A nanobody against ribosome-binding factor A

The binder covers a surface of bacterial ribosome-binding factor A made up of an exposed strand, the loop leading into it and the flanking helices, including one toward the C-terminus. The structures and binding effects described here may be plausible, but all are computed and none is measured.

Target sequence: MTSRRPHRIGEQIQKEISSLLTRGVKDPRIGFVTITGVDMTPDLHLAKVYYTVLGDETSRRDTEKGLKKAVPFLRHELGRRIRLRYTPDLMFVFDSTLDFGERIDNLLKQAAATRSEDDPEASPTD

Starting nanobody: QVQLQESGGGLVQAGGSLRLSCAASGSIYILNIMGWYRQAPGKLRELVAAIFLTGKTLYADSVKGRFTISRDNAKNTVYLQMNSLKAEDTAVYYCNAITFFNRKESDYWGQGTQVTVSS

Numbering runs sequentially along each chain, without an antibody scheme. Each mutant makes one edit to the parent, the best design up to that point.

The first mutant changes R to G at position 103 in CDR3. The binder's arginine forms a backbone hydrogen bond with target T36, lies against Y50 and makes a salt bridge with D95. Predicted binding favors the parent. The mutant cannot be placed reliably on the target, perhaps because glycine both removes the side chain and loosens the backbone.

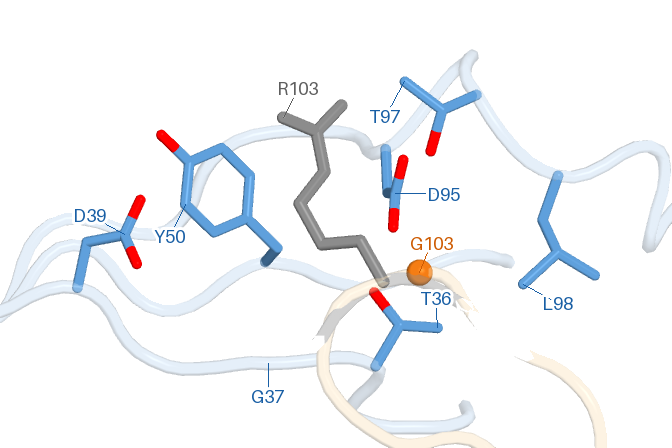
R to G at position 103 near target T36, Y50 and D95, with the old side chain gray, the new one orange and target residues blue. Here and below, any dashes link polar atoms that lie close in one sampled model; the text counts only contacts that most of the models share.

Next is Y to F at position 59, a CDR2 residue that only grazes target A111. With this edit installed, the binder is expected to be equivalent, and the parent stays. Phenylalanine makes no lasting contact, and the hydroxyl seems dispensable at this fringe.

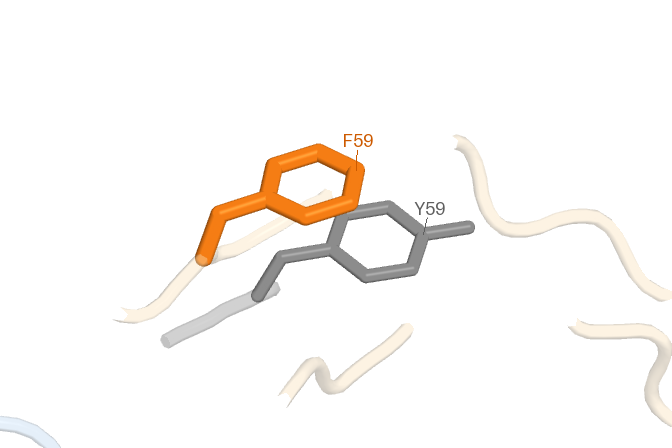
Y to F at position 59, with no target residue near enough to draw.

The edit I to V at position 98 shortens a CDR3 side chain resting on target R103. The modelled complex is about as tight as before, so the isoleucine remains. Valine reaches the same arginine, suggesting that the extra carbon adds little.

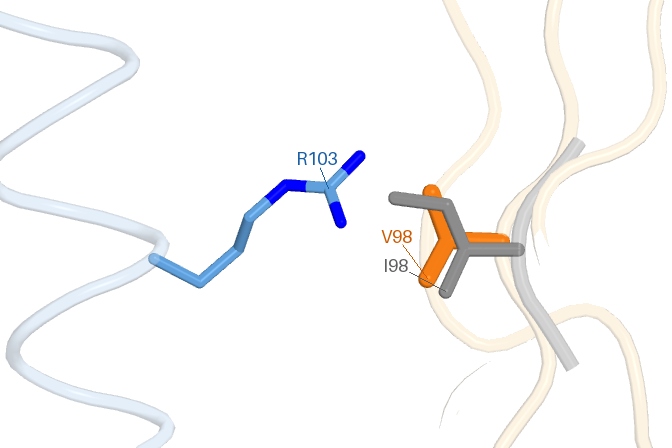
I to V at position 98, beside target R103.

In CDR2, L to I at position 58 reshapes a side chain that sits against target L107 and L108. The prediction is roughly a tie, and the parent is kept. Isoleucine touches target F32 and L107 in a shifted pose, where binder Y37 and N96 reach target R103 but binder F52 leaves target I104. The gains and losses may cancel.

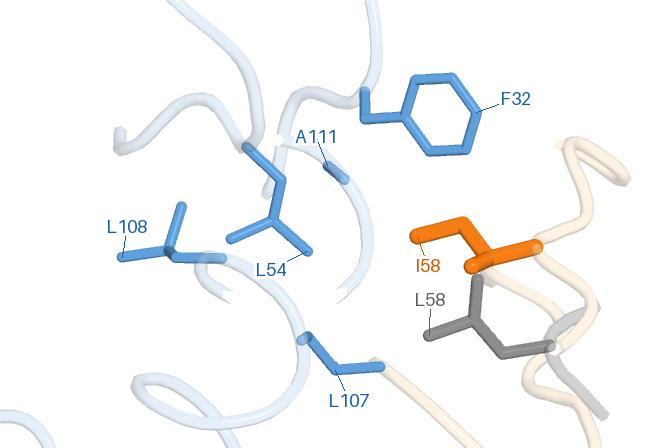
L to I at position 58, with target F32, L107 and L108.

The edit Y to M at position 29 replaces a CDR1 ring lying against target E11. The mutant is predicted to bind about equally well and is not carried forward. Methionine finds no stable contact, so the ring seems to contribute little in this parent.

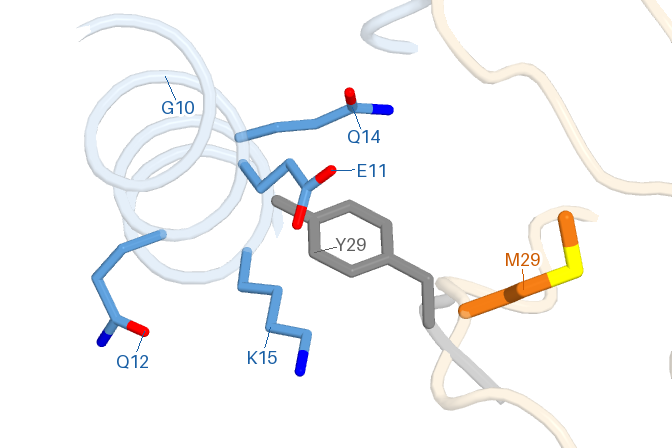
Y to M at position 29, near target E11, Q14 and K15.

With F to W at position 52, a CDR2 ring that touches target F32 and I104 grows larger. The complex is predicted to be much tighter, and this mutant becomes the parent. Tryptophan lies against target F32 and L54 and hydrogen-bonds to T34. Binder N32 gains a hydrogen bond to the target's I35 backbone, and binder L53 and K56 reach target S18 and G31, respectively, while binder L58 leaves target L107 and L108. Indole offers both a broad nonpolar face and an NH donor, which probably suits a patch where hydrophobic residues adjoin a threonine.

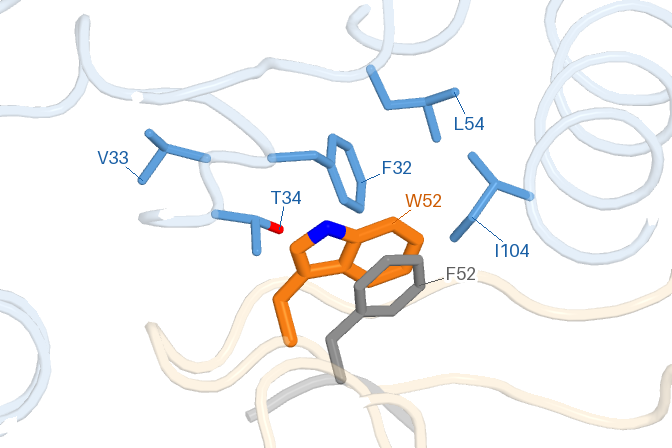
F to W at position 52, with target F32, T34, L54 and I104.

The edit L to I at position 53 alters the neighboring CDR2 residue, which now rests on target S18. The predicted advantage goes to the parent by a wide margin. Isoleucine still touches S18, and its backbone hydrogen-bonds to target T22, so the contacts do not explain the loss. Branching close to the backbone may fit this loop poorly.

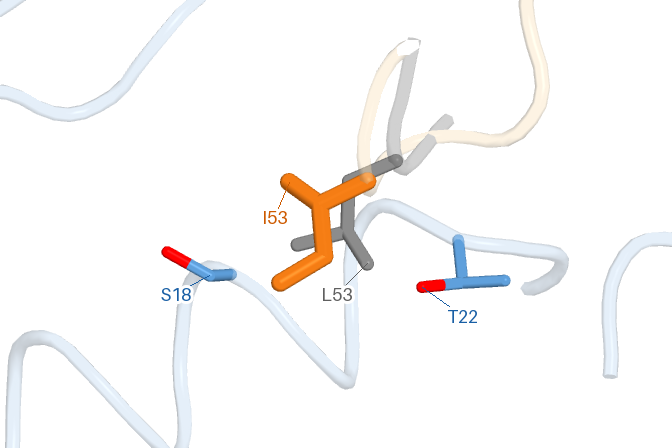
L to I at position 53, beside target S18 and T22.

Another CDR1 mutant has Y to S at position 29. In the current parent, the tyrosine lies against target E11 and Q14, hydrogen-bonding to the E11 backbone and to Q14. The prediction is that this is probably an inferior binder, and tyrosine stays. Serine holds no consistent contact. Methionine also lost contact, without evident cost, but in the earlier parent the tyrosine had no such hydrogen bonds to lose.

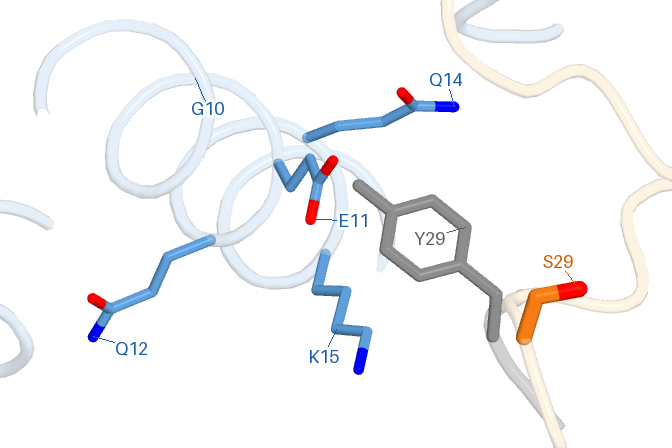
Y to S at position 29, near target E11, Q14 and K15.

The edit T to E at position 54 puts a charge in CDR2, where threonine lightly brushes target L21, T22, G31 and V33. The modelled complex is much weaker, so the edit is dropped. Glutamate lies against target F32 and the binder moves, losing the hydrogen bonds from its W52 to target T34 and from its N32 to target I35. A long, charged side chain is probably hard to fit in this largely nonpolar spot.

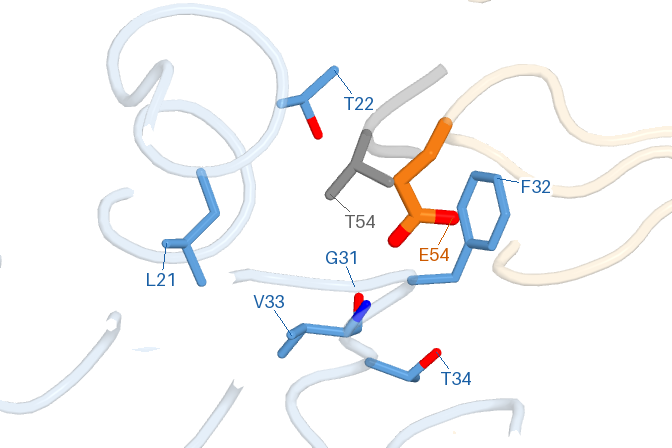
T to E at position 54, with target L21, T22, G31, F32 and V33.

With T to L at position 57, the edit falls on a CDR2 residue that only skims target F32. Predicted binding again favors the parent. Leucine touches F32 just as lightly, so the contacts offer no explanation. Threonine's preference for extended backbone may help hold the loop's shape.

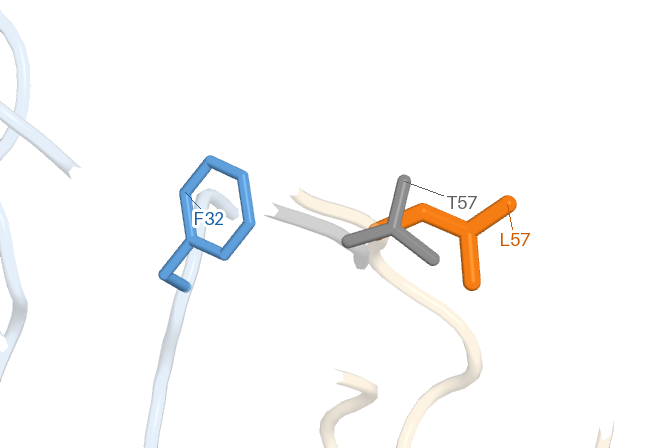
T to L at position 57, beside target F32.

The edit L to E at position 58 replaces a leucine that now contacts target A111. This is expected to be a far poorer binder, and leucine is retained. Glutamate makes no lasting contact, the pose changes, and binder W52 loses its hold on target F32 and T34. Since isoleucine was tolerated in the earlier parent, the position may need nonpolar character more than an exact shape.

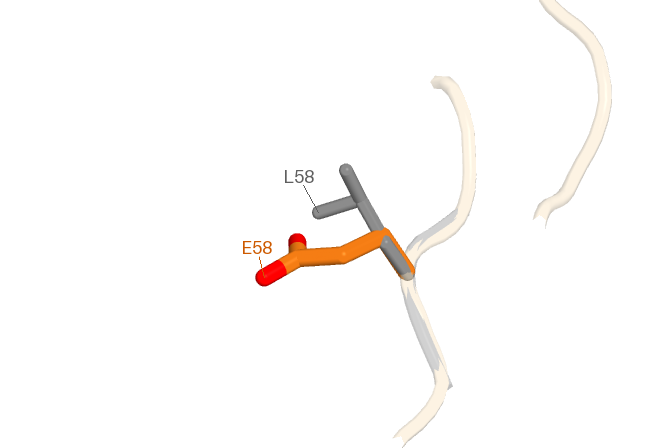
L to E at position 58, with the old binder laid onto the new pose and no target residue close enough to draw.

Also in CDR2, K to I at position 56 replaces a lysine lying along target G31 and F32. The complex is computed to be much weaker, and the parent stands. Isoleucine keeps only F32, and the binder shifts, again losing its hydrogen bonds to target T34 and I35. Lysine's long, flexible chain may follow this loop better than a short, branched one.

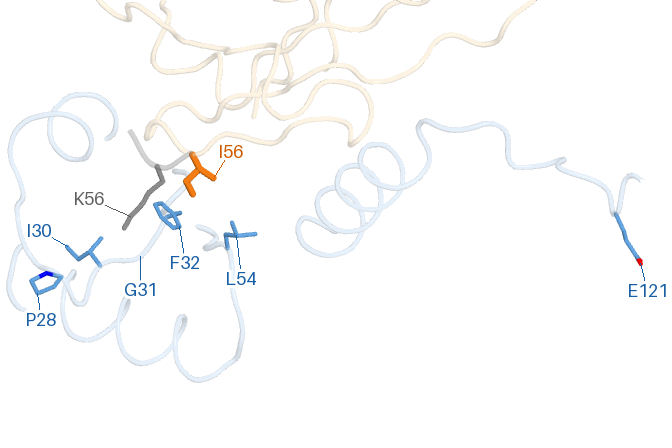
K to I at position 56, with target I30, G31, F32 and L54.

The edit R to T at position 103 revisits the CDR3 arginine that contacts target T36, Y50 and D95. The parent has a large predicted advantage and is kept. Threonine preserves the backbone hydrogen bond to T36 and the contact with Y50, but the D95 salt bridge is gone. Together with the glycine result, this suggests that the long, positive side chain matters.

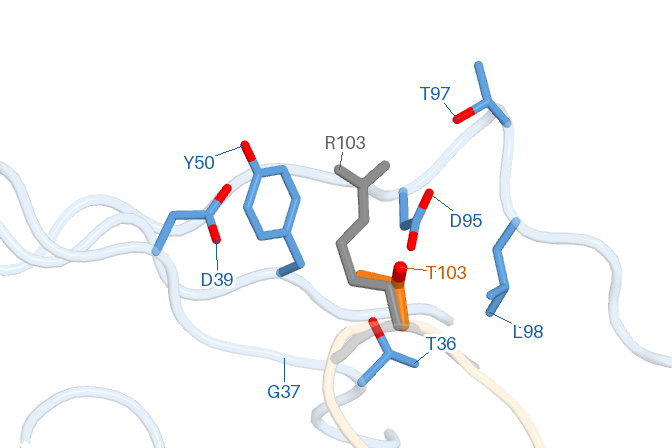
R to T at position 103, with target T36, Y50 and D95.

With W to V at position 52, the edit removes the indole that touches target F32 and L54 and hydrogen-bonds to T34. The mutant is predicted to be a far inferior binder, so tryptophan stays. Valine retains only F32, and the pose shifts. Lacking a broad ring and a side-chain donor, it probably cannot anchor CDR2.

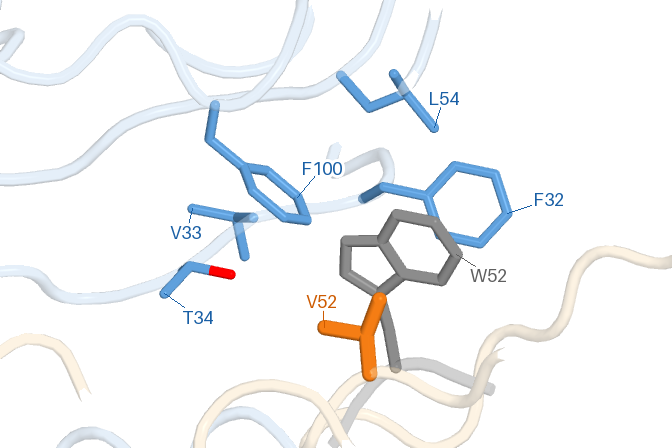
W to V at position 52, with target F32, T34 and L54.

The edit N to D at position 32 changes a CDR1 residue that rests on target T34 and hydrogen-bonds to the I35 backbone. The complex is predicted to be tighter, and this mutant becomes the parent. Aspartate keeps the T34 contact but loses the hydrogen bond, so the contacts do not account for the gain. A longer-range effect of the negative charge is possible.

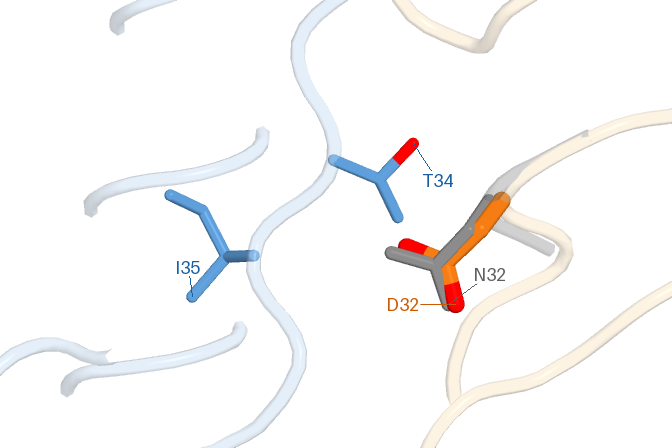
N to D at position 32, beside target T34 and I35.

The best design overall carries F to W at position 52 and N to D at position 32. It has a confidently modelled interface and is predicted to bind much better than the start.

Final nanobody: QVQLQESGGGLVQAGGSLRLSCAASGSIYILDIMGWYRQAPGKLRELVAAIWLTGKTLYADSVKGRFTISRDNAKNTVYLQMNSLKAEDTAVYYCNAITFFNRKESDYWGQGTQVTVSS

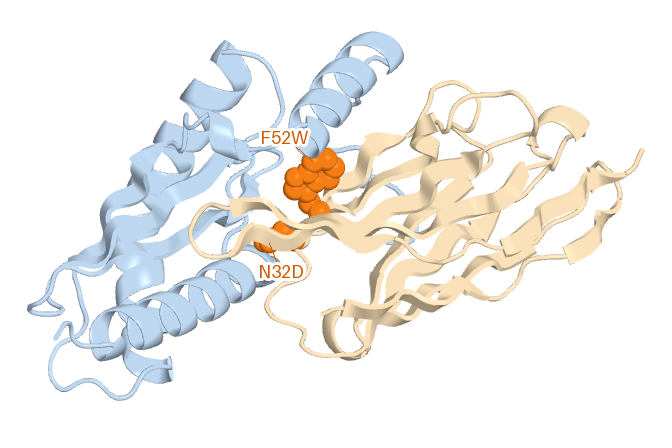
The final complex, with the target pale blue, the binder pale orange and the side chains that differ from the start as orange spheres.

For this target, the predictions favor a large aromatic with a hydrogen-bond donor at binder position 52, facing target F32, T34 and L54, and arginine at binder position 103, reaching target D95. They prefer aspartate to asparagine at binder position 32 and, less certainly, tyrosine at 29 once W52 is present. In the rest of CDR2, they favor leucine at 53, threonine at 54 and 57, lysine at 56 and a nonpolar residue at 58. Binder I30, F100 and F101 also contact the target, but their importance is untested.

Conservative edits at binder positions 59 and 98 appear neutral. The predictions argue against small residues at 52 or 103, glutamate at 54 or 58, isoleucine at 53 or 56 and leucine at 57.